Comparing antibody Fv variants against a helix-turn-helix domain protein

The target is a helix-turn-helix domain protein, with this sequence: MRKASENIRAILAENIRNFRHKKNFSQEELAEKCGLHRTYIGSVERGERNVTLSTLEVLASTLGVSVPELLSKDARP

The starting Fv is: VH: QVQLVQSGAEVKKPGASVKVSCKASGYTFTFYYIHWVRQAPGQGLEWMGYIDPEDGSTKYAQNFQDRVTMTRDTSISTAYMELSRLRSDDTAVYYCARTFGPEKTTVGMAYWGQGTTVTVSS VL: DIVMSQSPSSLSASVGDRVTITCKSSQSLLYEEYDDNALAWYQQKPGKSPKLLINWASERASGVPDRFSGSGSGTDFTLTISSLQPEDFATYYCQQSLKGTTFGQGTKLEIK

Folding the sequences together gives this model.
Amino acid sequence: MRKASENIRAILAENIRNFRHKKNFSQEELAEKCGLHRTYIGSVERGERNVTLSTLEVLASTLGVSVPELLSKDARP
Amino acid sequence: QVQLVQSGAEVKKPGASVKVSCKASGYTFTFYYIHWVRQAPGQGLEWMGYIDPEDGSTKYAQNFQDRVTMTRDTSISTAYMELSRLRSDDTAVYYCARTFGPEKTTVGMAYWGQGTTVTVSS
Amino acid sequence: DIVMSQSPSSLSASVGDRVTITCKSSQSLLYEEYDDNALAWYQQKPGKSPKLLINWASERASGVPDRFSGSGSGTDFTLTISSLQPEDFATYYCQQSLKGTTFGQGTKLEIK
């Protein structure tokens, strides 16, 4: 699998963190709601993970946002 | 409200085939693997295989490799398991189950169909 | 294939007892990416579909009471019910998903 660039991973990391905080979810709570390992969100928020499109759609749905919002530089919770 | 609703009970003779359906709702069908698990009367759970509904790829347990076919129809969010050359020891309840999460390596099956009883009698 | 062995095959216990069920795999279930074990526990009552209790060896699924806990690593795993309730009589299964999927043979728990 090809890796996404550091820039897009950093954008995703920041947006996941911001939208998660808006929902008052811990990293582990968000992971559980998405069916992901409890360490998954932490690794995404550190820019360390190459997220699949299906997993990205599950994250967006769980956070109540769209996939474009998760990938936008200007996204705000 | 993830739901997996299976087709009704079947009675078959040895040598026949059975095809069990599993209709999914409440989530995006192509994002999660569907597993098939059976349970003979008074026995434990026996894994038969899985299908990735996205591309239709499958993995079958060795004991079923030559008799089972798993398919899906993404247009109606339905998975199918067909078992051929039935024997009396194929009498069991057959379950479909969805993985907890979207990853291939997800541990645990969080959502189960109600089960389909298949009886194979001479 | 990874073989899963449960013990005991059956047991009887009283309400309030602490109950321990063990599961042993023929190979380590460590999934290195997460440094965690690819093992789940299920409860099944007669005539019903299995219910996921524990994921990743120790993570209780949503809605599962605190009296259920999972522990262990590598090849040796334990499901513990800290104070048995009447509704806990059931058959319990462990399941690995590191290489394909394999269930243990089950442990039937009867309440005295």

The site combines helical residues, including Glu28, Glu32, Tyr40, Ser54, Thr55, Glu57 and Val58, with loop residues such as Gly35, Leu36, His37 and Arg49. Binder residues carry H: for the heavy chain or L: for the light chain, and target residues have no prefix. Numbering runs sequentially along each chain, without an antibody scheme. Every structure and outcome here is computed, and nothing has been measured.

Initially, H:Phe31 lies against Glu57 and Val58, while CDR-H3 covers Glu32, Gly35, Leu36, Thr55 and Val58. The light chain surrounds His37 and pairs acidic side chains with Arg38 and Arg49. Each design is made from, and compared with, the best one so far, called the parent.

The first edit is L:A61K in CDR-L2, and predicted affinity is higher. The alanine has no consistent contact, whereas the lysine just reaches Glu32, and the neighbouring L:Ser62 gains a backbone hydrogen bond to that glutamate. A positive charge near this acid plausibly helps the loop settle. The edit is kept.

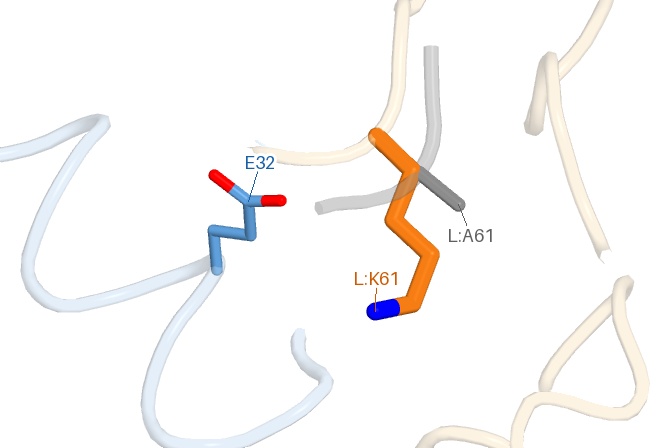
L:A61K beside Glu32, with the old side chain in gray, the new one in orange and the target residue in blue. Dashes in these pictures mark polar contacts in a single prediction; some don't hold up in repeat predictions, and the text doesn't count them.

With H:Y32K in CDR-H1, the design ranks far worse. The tyrosine only grazes Val58, yet the lysine variant cannot be placed reliably on the target. So light a contact hardly explains the loss; the ring may support the binder's own loops, or a charge may be unwelcome beside the valine.

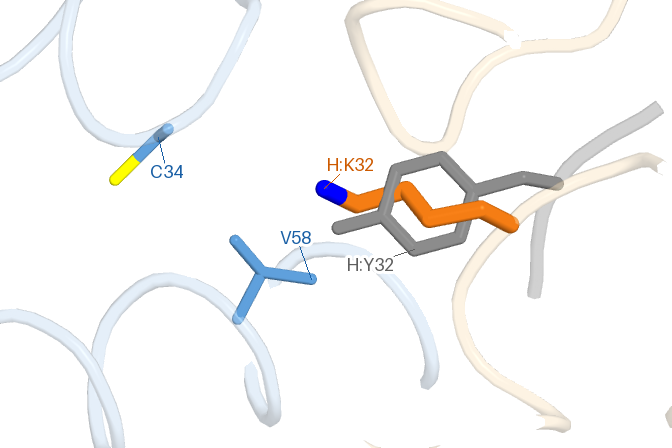
H:Y32K with Cys34 and Val58 of the target.

The next design combines H:E103A, L:E33L and L:E59Y, and comes out far behind in the prediction. In the parent, H:Glu103 rests on Leu36 and Tyr40, L:Glu33 forms a salt bridge with Arg49, and L:Glu59 lies against Arg38. With all three acids replaced, no convincing complex emerges, and the blame cannot be assigned to any one edit.

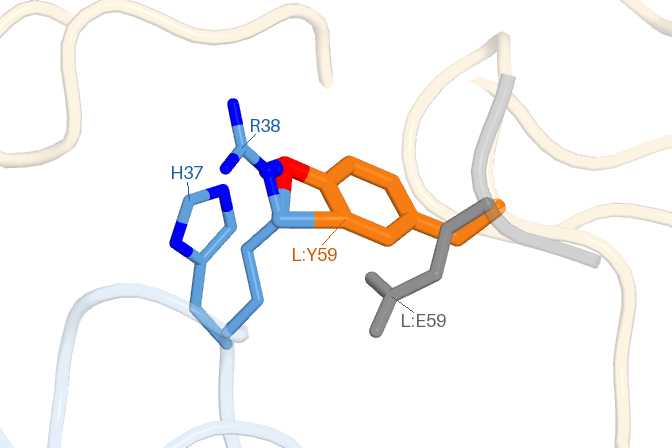
L:E59Y with His37 and Arg38.

L:Y34F in CDR-L1 leaves predicted affinity about the same. Phenylalanine keeps the tyrosine's packing against His37 and Arg49 and adds Tyr40, while H:Glu103 picks up a hydrogen bond to Thr55. The hydroxyl therefore seems dispensable, but with no clear gain the parent keeps its tyrosine.

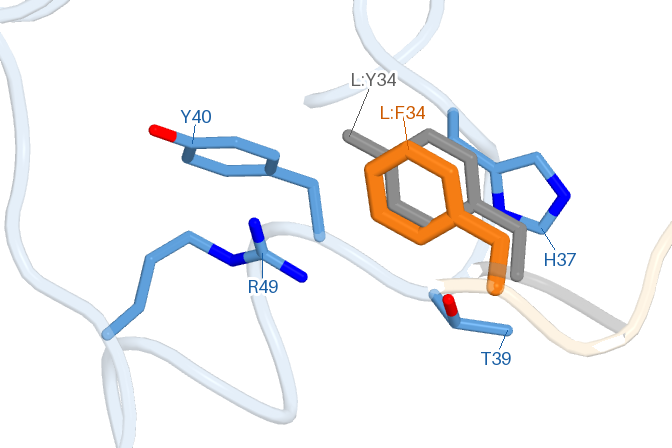
L:Y34F among His37, Thr39, Tyr40 and Arg49.

Making L:W56Y, L:K61R and L:S62Y together gives a design much less likely to bind, by the model. These CDR-L2 positions supply the parent's tryptophan contact with His37 and the loop's approach to Glu32. The variant has no dependable binding geometry to inspect. Two edits look conservative, but their effects cannot be separated from that of putting a bulky ring in place of serine.

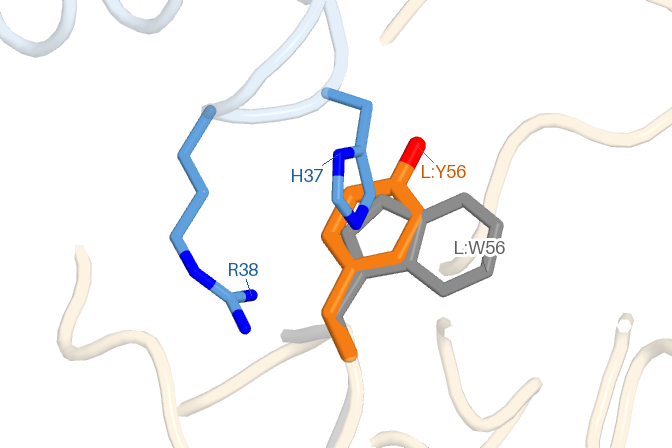
L:W56Y overlaid on the parent's pose, with His37 and Arg38.

L:E59N, also in CDR-L2, is predicted to bind better. The glutamate lies against Arg38, while the asparagine hydrogen bonds to Glu32, and L:Lys61 now makes a salt bridge with Glu32 as well. Removing a negative charge probably makes this acidic part of the target easier to approach. This design becomes the parent.

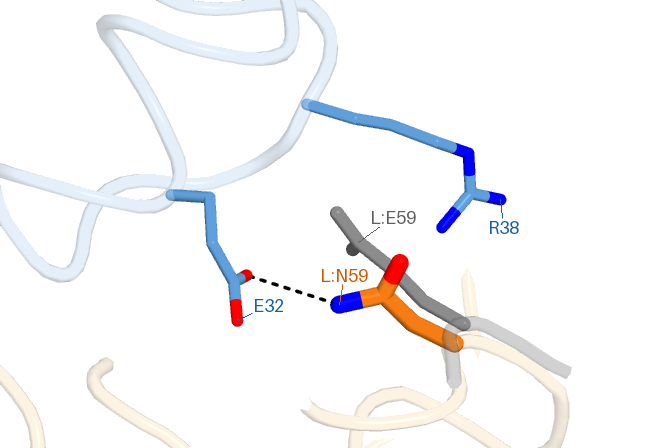
L:E59N with Glu32 and Arg38.

Predicted affinity is far lower after L:Y34G. The ring that covers His37 and Arg49 is gone, and the model finds no reliable placement. Since phenylalanine is tolerated here, the ring is probably what counts, although glycine could also loosen the loop.

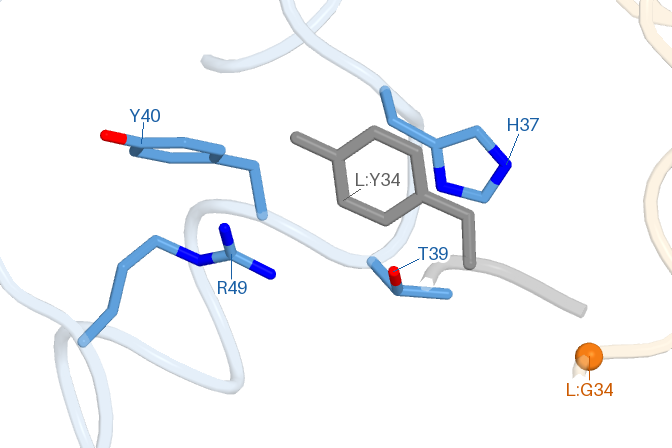
L:Y34G overlaid on the parent's pose, with His37, Thr39, Tyr40 and Arg49.

A design carrying H:F31D, H:F100L and L:N59K comes out ahead in the prediction. H:Phe31 sits against Ser54 and Glu57; aspartate keeps both contacts, adds Val58 and hydrogen bonds to Ser54, though its charge lies close to that of Glu57. H:Leu100 retains the phenylalanine's contact with Gly35 but not with Glu32. L:Lys59 trades the asparagine's hydrogen bond to Glu32 for a salt bridge with Glu28, so CDR-L2 now offers two lysines to two target glutamates.

Elsewhere, H:Tyr32 settles against Val58 and L:Tyr34 against Thr39, while L:Asp36 loses its salt bridge with Arg38. This comparison alone cannot divide the credit, and all three edits pass into the new parent.

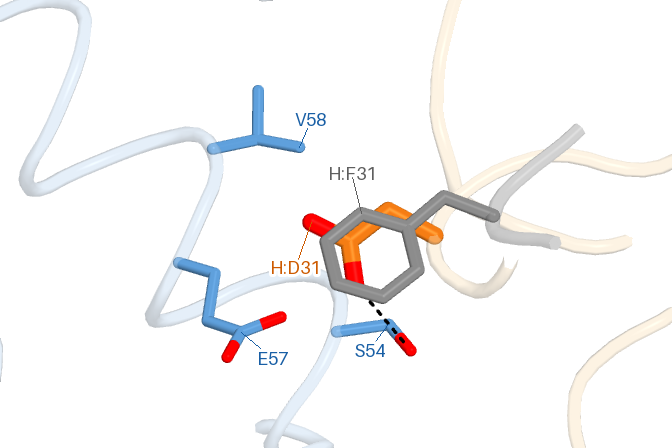
H:F31D with Ser54, Glu57 and Val58.

L:W56L ranks far worse. The tryptophan rests against His37, and with leucine there is no trustworthy model of the complex. A broad, flat indole likely gives the histidine a surface that a smaller, branched side chain cannot, however hydrophobic it is.

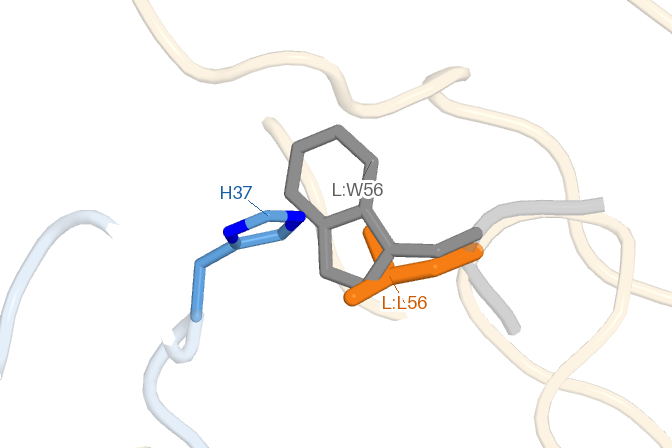
L:W56L overlaid on the parent's pose, with His37.

With H:E103N in CDR-H3, the Fv is predicted to bind worse. The parent's glutamate touches Leu36 and Tyr40 and hydrogen bonds to both Tyr40 and Thr55. Asparagine holds on to Leu36 and Thr55 but loses Tyr40, which L:Tyr34 now contacts. The longer, charged side chain seems better suited to bridging the two hydroxyls.

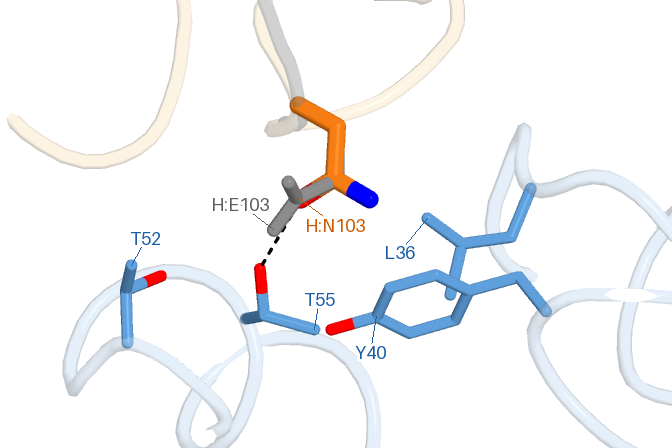
H:E103N with Leu36, Tyr40, Thr52 and Thr55.

H:D31F restores the starting residue, and predicted affinity is lower. Phenylalanine still meets Ser54 and Glu57, but without the hydrogen bond or the Val58 contact. The packing of H:Tyr32 on Val58 and H:Leu100 on Gly35 also disappears. This isolates one of the three earlier edits and suggests that aspartate contributes despite the nearby Glu57, perhaps by bonding to Ser54 and letting its neighbours sit closer.

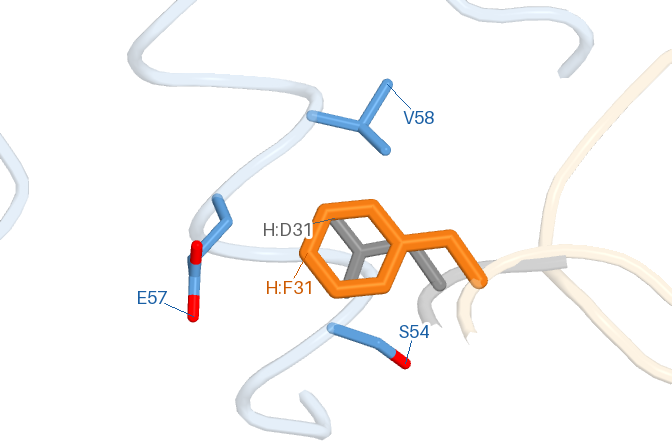
H:D31F with Ser54, Glu57 and Val58.

H:P102M makes the design far less likely to bind, by the model. Proline fits against Leu36, Thr55 and Val58, a largely nonpolar patch, whereas the methionine variant has no well-defined pose. Methionine is nonpolar too, so the loss may reflect proline's compact shape or its restraint of the CDR-H3 backbone.

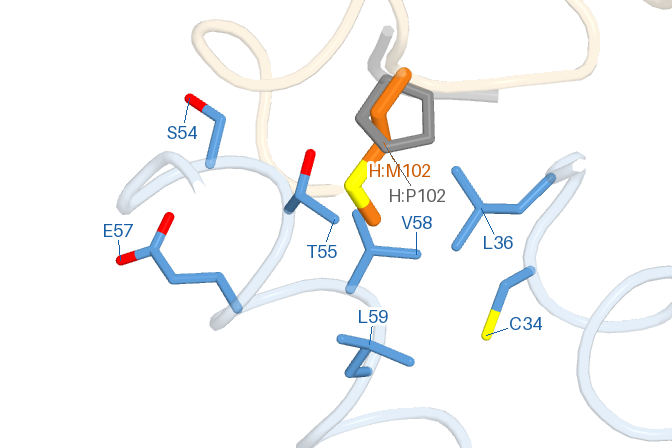
H:P102M overlaid on the parent's pose, with target residues including Leu36, Thr55 and Val58.

Nearby, H:L100R falls far behind in the prediction. Leucine touches only Gly35, while arginine also reaches Leu36 and Val58 and hydrogen bonds to Thr55. Those added contacts do not explain the result. One possibility is that stripping water from a charged group at the nonpolar patch costs more than the contacts return.

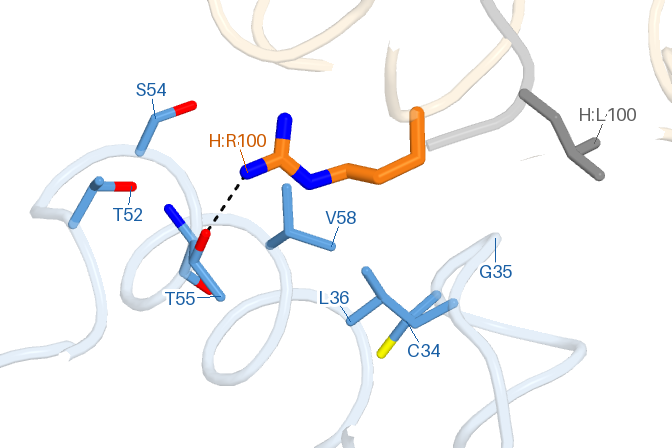
H:L100R with target residues including Gly35, Leu36, Thr55 and Val58.

The H:Y32I design ranks worse. Tyrosine is packed against Val58 in this parent, but isoleucine only brushes it, and H:Leu100 loses its contact with Gly35. Taken with the lysine result, this suggests that the position benefits from the ring's shape and reach, beyond simply being uncharged.

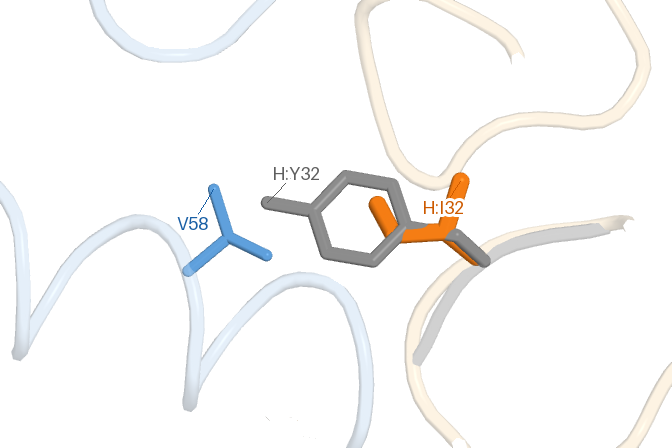
H:Y32I beside Val58.

L:E33Y in CDR-L1 lowers predicted affinity. Tyrosine lies against Arg49 and hydrogen bonds to it, replacing the glutamate's salt bridge. An opposite charge appears to suit this arginine better than a neutral ring does, and the parent stands.

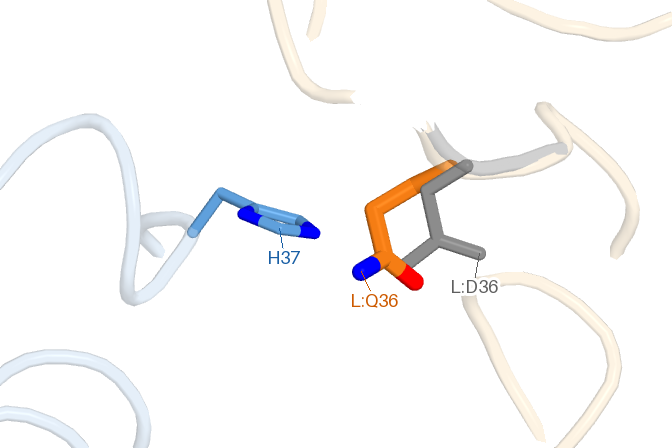

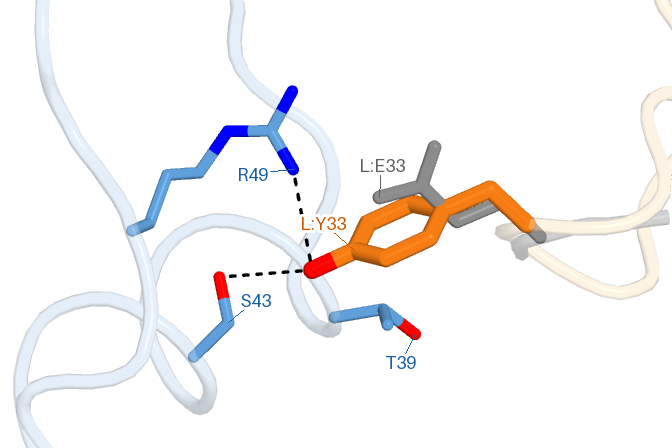

L:E33Y with Thr39, Ser43 and Arg49.

The best design overall carries H:F31D, H:F100L, L:E59K and L:A61K: VH: QVQLVQSGAEVKKPGASVKVSCKASGYTFTDYYIHWVRQAPGQGLEWMGYIDPEDGSTKYAQNFQDRVTMTRDTSISTAYMELSRLRSDDTAVYYCARTLGPEKTTVGMAYWGQGTTVTVSS VL: DIVMSQSPSSLSASVGDRVTITCKSSQSLLYEEYDDNALAWYQQKPGKSPKLLINWASKRKSGVPDRFSGSGSGTDFTLTISSLQPEDFATYYCQQSLKGTTFGQGTKLEIK

It ranks far better than the start, and its predicted interface is moderately confident.

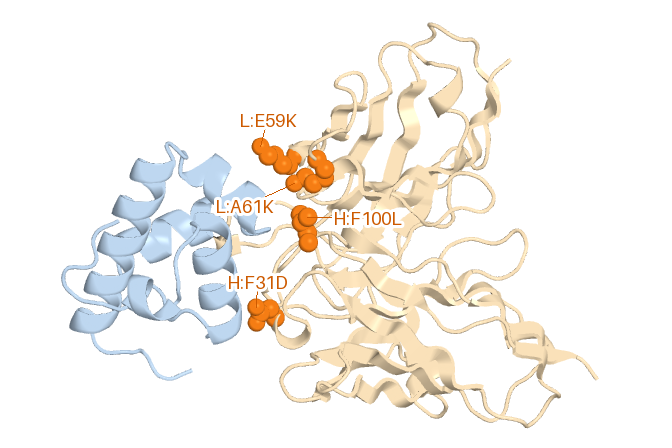
The whole final complex, with the target pale blue, the binder pale orange and side chains that differ from the start as orange spheres.

On the light chain, the predictions favor surrounding His37 with L:Trp56, an aromatic ring at L:34 and the short, hydrogen-bonding L:Asp36; lengthening that side chain and removing its charge with L:D36Q ranks far worse and leaves no reliable pose. They also favor complementary charges, with L:Glu33 facing Arg49 and lysines at L:59 and L:61 facing Glu28 and Glu32, although L:Lys59 is never tested alone.

On the heavy chain, they favor H:Pro102 and H:Tyr32 at the nonpolar patch around Val58, H:Asp31 for Ser54, and H:Glu103 to span Tyr40 and Thr55. They disfavor positive charges at H:32 and H:100, an acid at L:59, and replacing the aromatic contacts with aliphatic side chains or glycine.